# Redesigning a nanobody for a greasy, charge-ringed face of an ABM domain

The target is an ABM domain-containing protein from Venturiales, possibly shown here as only one domain of the full protein. ABM domains are small folds best known from the antibiotic biosynthesis monooxygenases. The face of interest poses a mixed chemical problem: greasy side chains on helices and strands lie among lysines, aspartates and glutamates. A binder must cover the first group without stranding its own charges beside the wrong members of the second.

Target sequence: MAETEAVTLIAILSPKPGKKERVIELMKKIVDGVIANEMGALQYEMFEDINTQEICFVEKYADGAAQKLHENTAYFTESIGALVKEDLLSKDYELRFLKTTAGFHVRS

The binder is a nanobody, a single antibody domain that reaches its target mainly through three loops, CDR1, CDR2 and CDR3. Residues are numbered straight along each chain as shown.

Starting nanobody: QVQLVESGGALVQPGGSLRLSCAASGFSDDPDNMRWYRQAPGKEREWVAGMIISIGIPSYEDSVKGRFTISRDDARNTVYLQMNSLKPEDTAVYYCNVIDYGQYWGQGTQVTVSS

Backbone model:
Amino acid sequence: MAETEAVTLIAILSPKPGKKERVIELMKKIVDGVIANEMGALQYEMFEDINTQEICFVEKYADGAAQKLHENTAYFTESIGALVKEDLLSKDYELRFLKTTAGFHVRS
Amino acid sequence: QVQLVESGGALVQPGGSLRLSCAASGFSDDPDNMRWYRQAPGKEREWVAGMIISIGIPSYEDSVKGRFTISRDDARNTVYLQMNSLKPEDTAVYYCNVIDYGQYWGQGTQVTVSS
């Protein structure tokens, strides 16, 4: 993937039993930071999987630099740091980098 | 070409120590998230430890906490796994993994803990 191309990914977090609300709390701090500060984040949505209770993100960045900038923000490093330090996940988080092949995201 | 090269696997006695290394090369940007996985015979590959290089915060699977330590060199292109108080159940092939602009695996290094 060229560094000047848009970056699309999904992230999946699997909270330990009883830890889901704490994971959501920490992740909301990141969402708030992205809304306020990251003009290069074109899509940044947090979802709960209604069947598994996993926390899923759909993320799109203008380019690789925008995605790397996201990972270096204070609110990202602080909240991810807390997530790791408090041992809140039952398994390693998943990242799946995606290439758009068909469809749309906003109907106009 | 992207490469991850593990080294340091050996045969050791229970209670012994080993240090594994993973050297990363060929990435256009230095990888930020480096991890260790292991796979015992007949088992699925499981995550052992990881580090987000940009913030230097390590994470560990429960069974290795207090015994294994992940660290990095100053250049951020090599990650180490210091394994102390080794047990027979730690016997596995250990793999280095990066998920950053794609997913990459090393060839693995064999750790065998046996008397």

Every structure and every verdict on binding below was computed; nothing was measured at the bench. The starting nanobody had no trustworthy modelled pose, so its contacts were unknown. Each candidate was compared with the current lead, the best design up to that point.

## D30Y, D32N and S59L

The first candidate replaced two CDR1 aspartates, D30Y and D32N, and put a greasy side chain into CDR2 with S59L. It scored level with the starting design, which remained the current lead. The trio removed two negative charges and added aromatic and aliphatic surface, but neither design had a dependable pose. No contact could therefore explain the tie, and opposing effects could have been hidden within it.

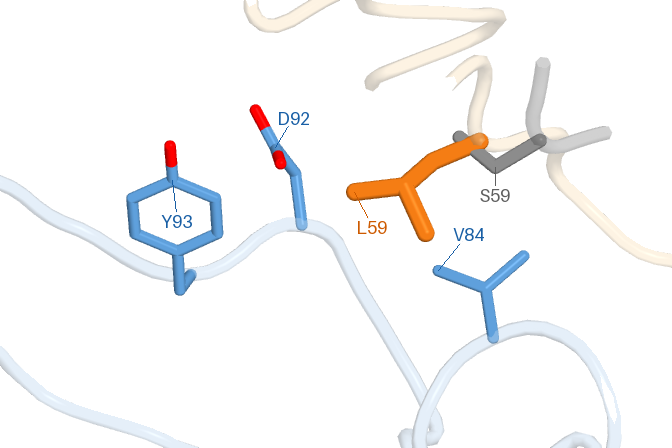
Close-up of S59L, with target residues V84, D92 and Y93 drawn; the old side chain is gray, the new one orange and the target blue. The close-ups each come from a single predicted structure, whose polar contacts are dashed; the description keeps to bonds found in a majority of the models.

## I99W

In CDR3, I99W exchanged a mid-sized aliphatic side chain for a large aromatic one. The candidate scored below the current lead, so I99 was kept. Again there was no reliable pose before or after. The tryptophan may simply have been too big for its surroundings, but the model offered no contact to test that idea.

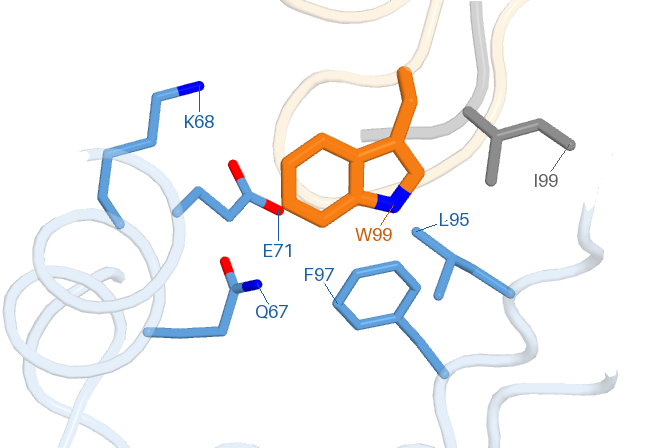
Close-up of I99W, with target residues Q67, K68, E71, L95 and F97 drawn.

## Y101F

Y101F, also in CDR3, removed one hydroxyl group and left the aromatic ring. Computed binding went up, and this candidate became the current lead. It also came with a confident pose, in which F101 lay against the target's V7, G64, Q67, K68 and F97. Losing a polar group probably suited a side chain bordered by V7 and F97, though the old tyrosine's contacts were never seen.

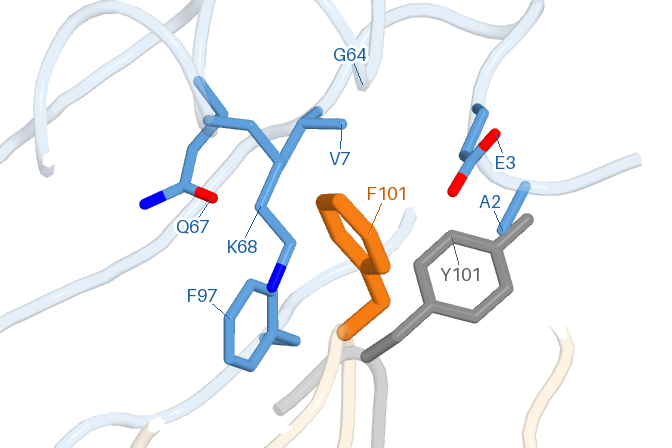
Close-up of Y101F, with target residues A2, E3, V7, G64, Q67, K68 and F97 drawn.

## D30E, D32S and F101L

This candidate combined two CDR1 substitutions, D30E and D32S, with F101L in CDR3. It scored far below the current lead, which stayed in place. In the lead, D30 only grazed the target's K68, D32 sat near the like-charged E71, and F101 covered its largely greasy patch. The candidate had no dependable pose, so its new contacts were unknown. Loss of the aromatic ring may have mattered, but the three substitutions could not be separated.

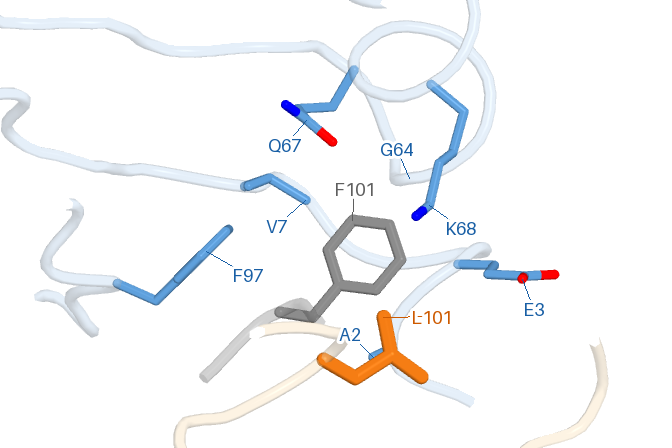
Close-up of F101L, with the variant laid onto the earlier design's pose and target residues A2, E3, V7, G64, Q67, K68 and F97 drawn.

## I57L

I57L, in CDR2, swapped one aliphatic side chain for another of the same size. The modelled interface deteriorated sharply, and the lead was unchanged. I57 had rested against the target's G81 and V84; with leucine, no confident pose remained. Such a conservative change gives no obvious chemical reason for so large a drop, and the contacts do not supply one.

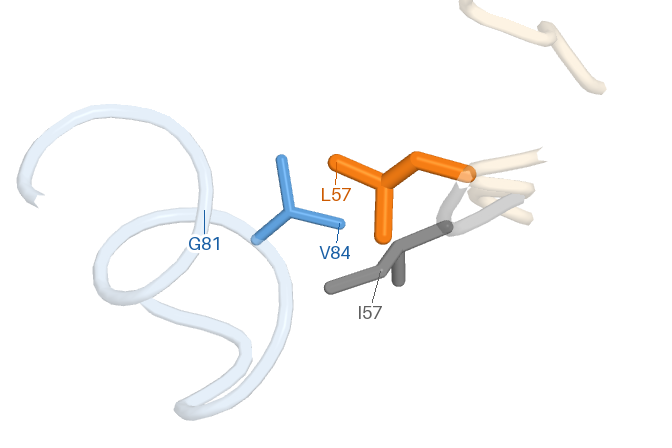
Close-up of I57L, with the variant laid onto the earlier design's pose and target residues G81 and V84 drawn.

## R35Q, I55N and F101Y

Here R35Q in CDR1, I55N in CDR2 and F101Y in CDR3 were made together. The candidate scored far below the current lead and was set aside. The lead's R35 formed a salt bridge with the target's D92 and hydrogen-bonded to the backbone of Y93, while I55 covered T77 and I80. The substitutions removed a positive charge, put a polar amide in a greasy spot and restored the hydroxyl at 101. Any of these could plausibly have hurt, but the pose was lost and the blame cannot be divided.

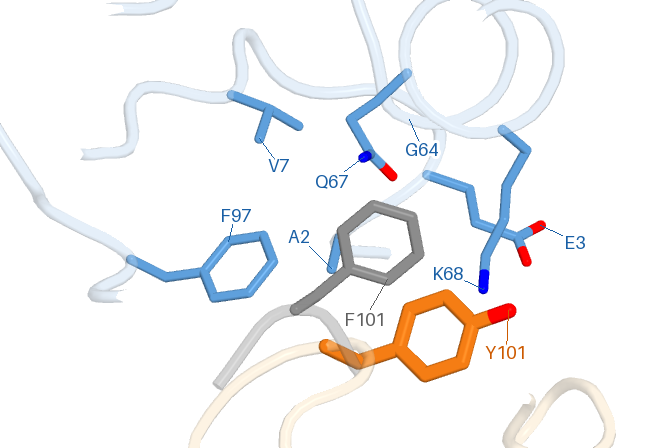
Close-up of F101Y, with the variant laid onto the earlier design's pose and target residues A2, E3, V7, G64, Q67, K68 and F97 drawn.

## D32S, D100Y and F101L

D32S and F101L appeared again, this time with D100Y beside them in CDR3. This candidate was predicted to boost binding and became the current lead. S32 now hydrogen-bonded to the target's E71, where D32 had been a like-charged neighbour. L101 kept V7, G64 and Q67 but gave up K68 and F97. D100 had made a salt bridge with K68, whereas Y100 had no steady contact.

Elsewhere, the backbone of D30 gained a hydrogen bond to K68, S54 gained one to the backbone of E71, and I55 reached V84. Relief of the charge clash at E71 is a reasonable partial explanation, but the gain belongs to the trio.

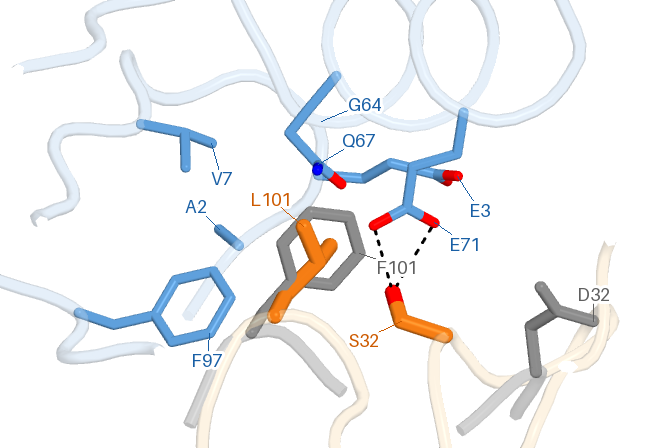
Close-up of F101L and D32S, with target residues A2, E3, V7, G64, Q67, E71 and F97 drawn.

## I55R, S59G and G102L

Two CDR2 substitutions, I55R and S59G, were joined by G102L in CDR3. Computed binding fell far below that of the lead, which was retained. I55 had been nestled against the target's T77, I80 and V84, whereas S59 and G102 made only light contact with V84 and F97 respectively. A long, charged arginine is a poor replacement for isoleucine on a greasy patch, which may have contributed. With no reliable pose, the other two changes cannot be cleared.

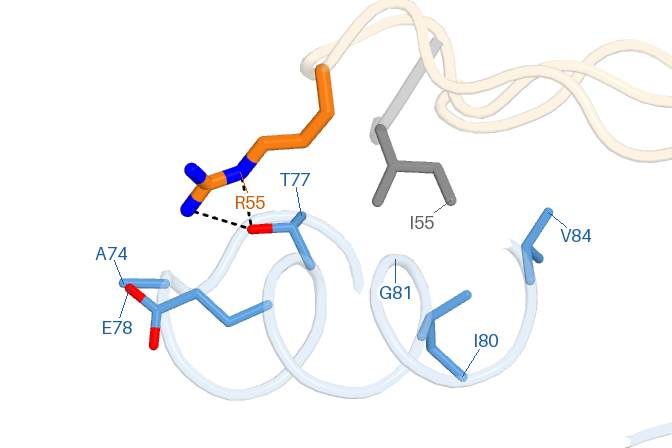
Close-up of I55R, with target residues A74, T77, E78, I80, G81 and V84 drawn.

## D29W

D29W placed a bulky aromatic side chain in CDR1. The candidate scored far below the current lead and was not carried forward. D29 had sat between opposite influences, with a salt bridge to the target's K68 and an unfavourable like charge at E3. W29 found no steady contact. Y100 moved onto K68, but the hydrogen bonds from D30's backbone to K68, from S32 to E71 and from S54 to the backbone of E71 all disappeared. The tryptophan's size probably disturbed the neighbouring loops.

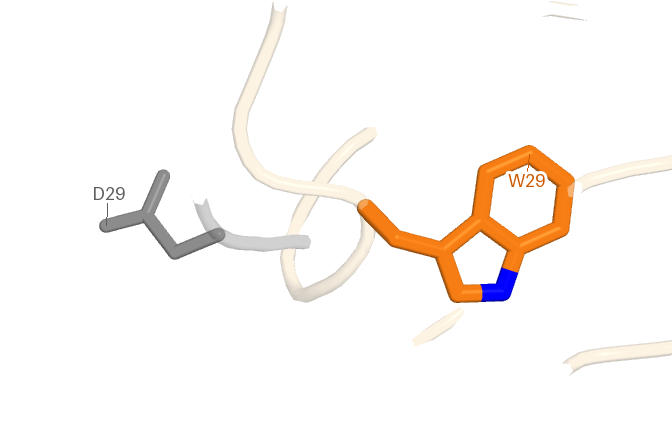
Close-up of D29W, with the old binder laid onto the new pose; no target residue is close enough to be drawn.

## R35H, I52V and P58L

This candidate carried R35H in CDR1 with I52V and P58L in CDR2. It scored far below the current lead, which stood. R35 still held its salt bridge to the target's D92 and its hydrogen bond to the backbone of Y93; I52 lay against Y93, and P58 only brushed V84. Histidine is shorter than arginine and often uncharged, so a weakened link to D92 is a sensible suspicion. The combination and the missing pose prevent a firmer conclusion.

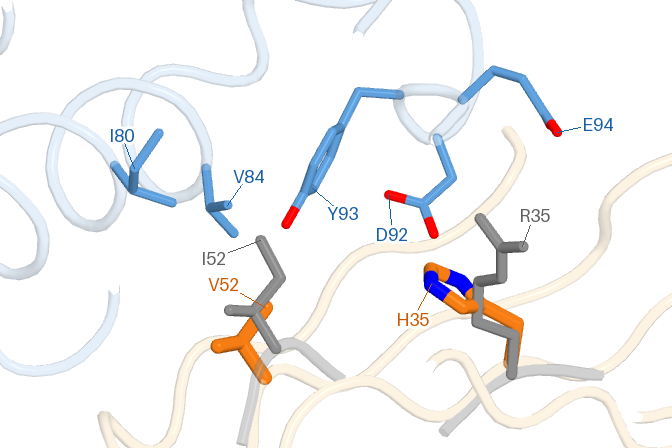
Close-up of R35H and I52V, with the variant laid onto the earlier design's pose and target residues I80, V84, D92, Y93 and E94 drawn.

## R35Y

R35Y tested the same CDR1 position alone. The modelled interface again deteriorated severely, leaving the lead unchanged. Tyrosine has no positive charge with which to replace the salt bridge to the target's D92, and the pose was no longer dependable. Because nothing else changed, this drop can be assigned to the loss of arginine, with the missing charge as the likeliest reason.

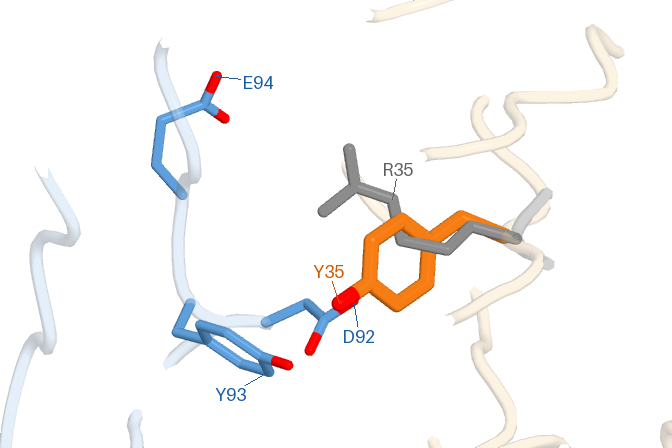
Close-up of R35Y, with the variant laid onto the earlier design's pose and target residues D92, Y93 and E94 drawn.

## I57L with S32, Y100 and L101 in place

The CDR2 substitution I57L returned, now on a lead with a different CDR1 and CDR3. This time it scored above the current lead and replaced it. Both I57 and L57 rested against the target's V84 and K85, while I55 lost its contact with V84. Those contacts do not account for the improvement. The contrast with the earlier attempt shows that the verdict depended on the surrounding sequence.

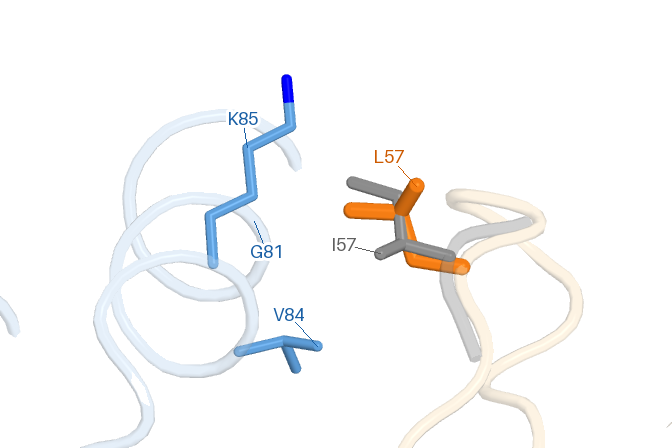
Close-up of I57L, with target residues G81, V84 and K85 drawn.

## D29Y, N33F and Q103I

Two CDR1 changes, D29Y and N33F, accompanied Q103I in CDR3. The candidate scored below the current lead and was dropped. It did gain contacts: Y29 covered the target's E3, A65 and K68, F33 lay on Y93, and I103 met F97. S32 also hydrogen-bonded to K68, and L57 reached G81.

In exchange, Q103's hydrogen bond to the backbone of L95 was lost, as were W47's contact with K91, I52's with Y93 and the salt bridge between D62 and K16. Added greasy surface apparently did not repay those polar losses, though the three substitutions remain entangled.

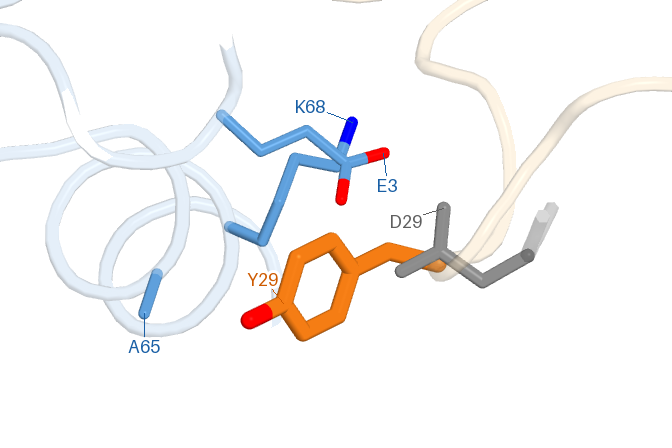
Close-up of D29Y, with target residues E3, A65 and K68 drawn.

## Q103N

Q103N shortened a CDR3 side chain while keeping its amide. The candidate was predicted to bind better and became the current lead. N103 preserved the hydrogen bond to the backbone of the target's L95, and N33 gained one to Y93. The shorter amide may have fitted more neatly, letting the old interaction persist alongside a new one.

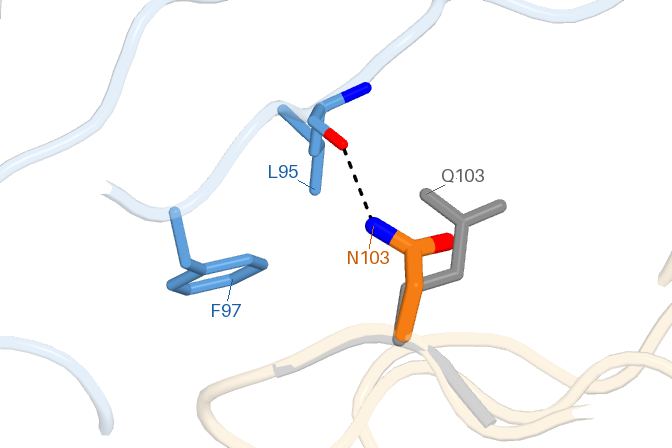
Close-up of Q103N, with target residues L95 and F97 drawn.

## R35N, I99V and N103M

R35N in CDR1 was combined with I99V and N103M in CDR3. Computed binding dropped far below the current lead, which was kept. N35 had no steady contact in place of R35's links to the target's D92 and Y93. V99 kept F97 but lost L95, and M103 touched F97 instead of hydrogen-bonding to the backbone of L95.

The whole pose shifted: S32 and N33 found new partners among Q67, K68 and E71, while W47 lost K91. Loss of the arginine's charge is a likely contributor, but not an isolated cause.

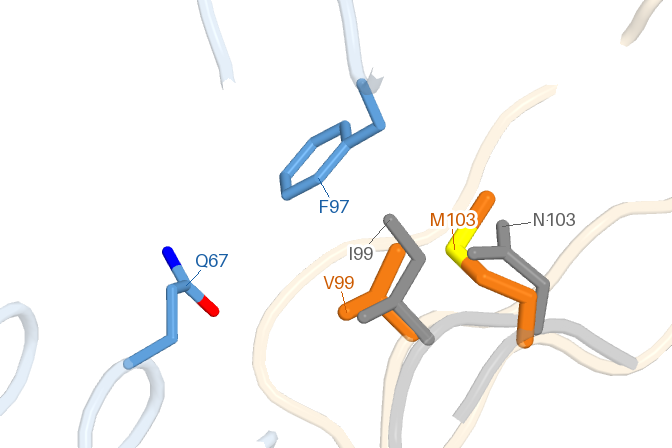
Close-up of I99V and N103M, with the old binder laid onto the new pose and target residues Q67 and F97 drawn.

## D29G

D29G removed a CDR1 side chain altogether. The candidate matched the current lead, so the lead was not replaced. D29 had been near the like-charged E3 of the target, and G29 made no steady contact. In this version of the interface, the aspartate side chain seems to have contributed little either way.

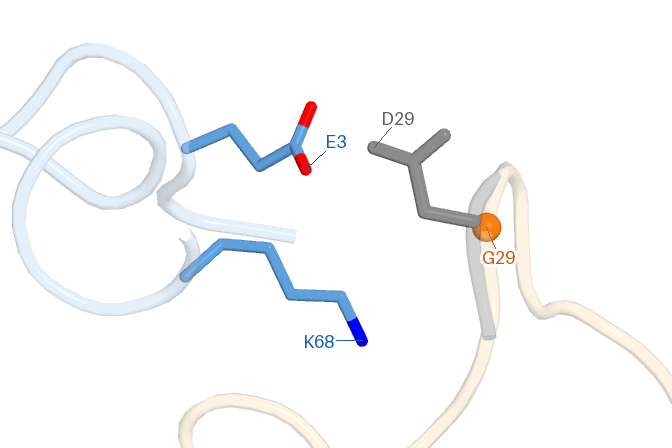
Close-up of D29G, with target residues E3 and K68 drawn.

## L57V

L57V trimmed the CDR2 side chain. It was predicted to diminish binding, and L57 was retained. Leucine had covered the target's V84 and K85; valine made only slight contact with V84. The smaller side chain probably buried less greasy surface.

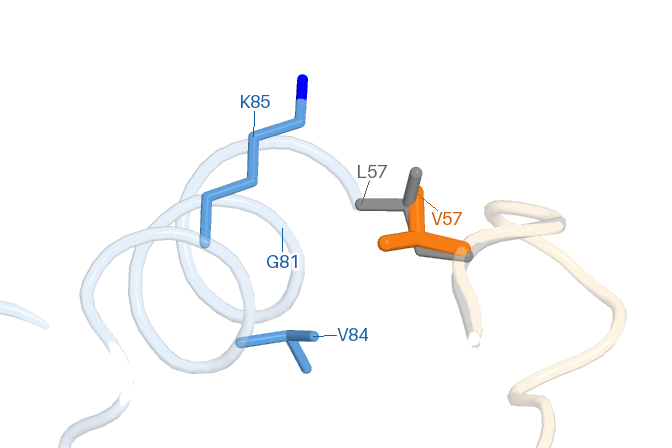
Close-up of L57V, with target residues G81, V84 and K85 drawn.

## N33V, I55H and P58V

N33V in CDR1 was paired with I55H and P58V in CDR2. The candidate scored far below the current lead, which held its place. V33 could not keep N33's hydrogen bond to the target's Y93. H55 stayed on T77 and hydrogen-bonded to the backbone of E71, but lost I80, while position 58 still only skimmed V84.

S54's hydrogen bond to the backbone of E71 and L57's contact with K85 also vanished. Exchanging polar for greasy at 33, and greasy for polar at 55, looks mismatched to the surface, but the shares are unknown.

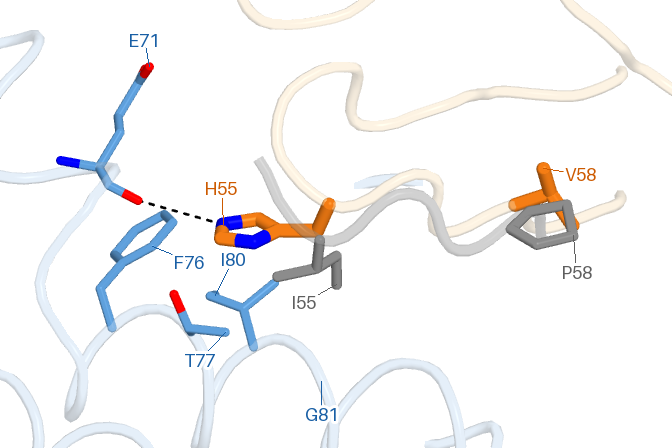
Close-up of I55H and P58V, with target residues E71, F76, T77, I80 and G81 drawn.

## D30E

D30E lengthened a CDR1 side chain by one carbon without changing its charge. It scored level with the current lead, which therefore remained. In both designs the residue's backbone, not its side chain, hydrogen-bonded to the target's K68. That plausibly explains why the substitution made no difference.

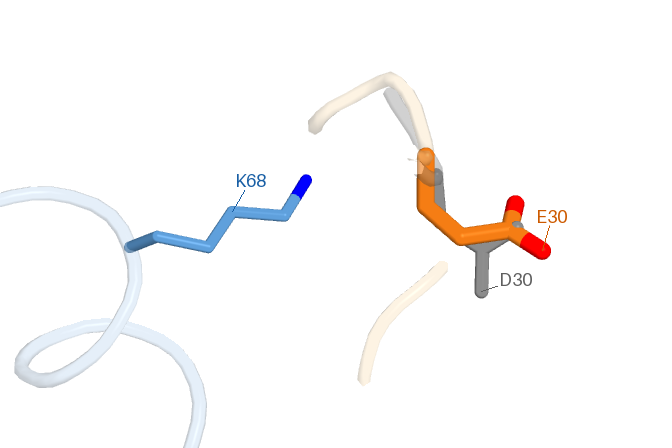
Close-up of D30E, with target residue K68 drawn.

## The best design

The overall best was the candidate created by Q103N. It differs from the starting nanobody by D32S, I57L, D100Y, Y101L and Q103N, and scored far above it, with a confident modelled interface.

Best nanobody: QVQLVESGGALVQPGGSLRLSCAASGFSDDPSNMRWYRQAPGKEREWVAGMIISIGLPSYEDSVKGRFTISRDDARNTVYLQMNSLKPEDTAVYYCNVIYLGNYWGQGTQVTVSS

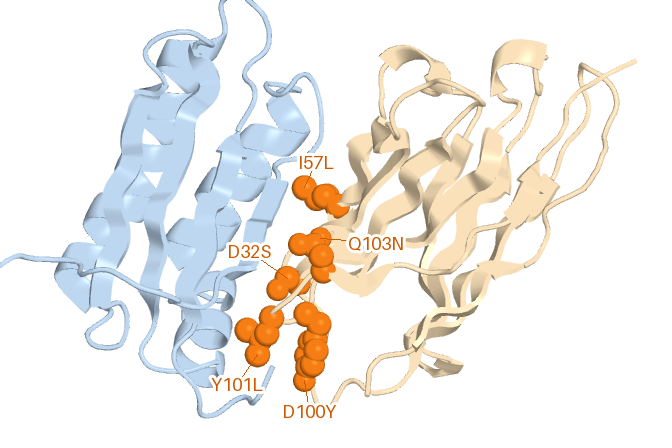
The whole final complex, with the target in pale blue, the binder in pale orange and the side chains that differ from the start as orange spheres.

## What this target wants from a binder

The predictions favor, above all, an arginine at binder position 35, facing the target's D92 and the backbone of Y93. Every replacement there scored far lower, and R35Y did so alone. The positive charge appears to be the feature to protect.

Greasy contacts come next. Position 101 favors a side chain without tyrosine's hydroxyl: phenylalanine beat tyrosine directly, while leucine succeeded only in company with D32S and D100Y. Position 57 favors leucine over valine in the later designs, although leucine failed in an earlier one. Isoleucine at 55 suits the patch around T77 and I80; asparagine, arginine and histidine all accompanied large drops, but never alone. Isoleucine at 99 also looks worth keeping, since tryptophan scored lower by itself and valine did so in a combination.

Polar positions need matching partners. A short amide at 103 is favored for the backbone of L95, while greasy replacements appeared only in losing combinations. Asparagine at 33 may help through Y93, and serine at 32 avoids placing a negative charge beside E71, though neither benefit was isolated.

At 29, glycine was tolerated but tryptophan was not, so bulk is the thing to avoid. At 30, aspartate and glutamate were interchangeable, in keeping with a contact made by the backbone. The broader lesson is to match charge and greasiness locally, and to retest even conservative substitutions when the surrounding interface changes.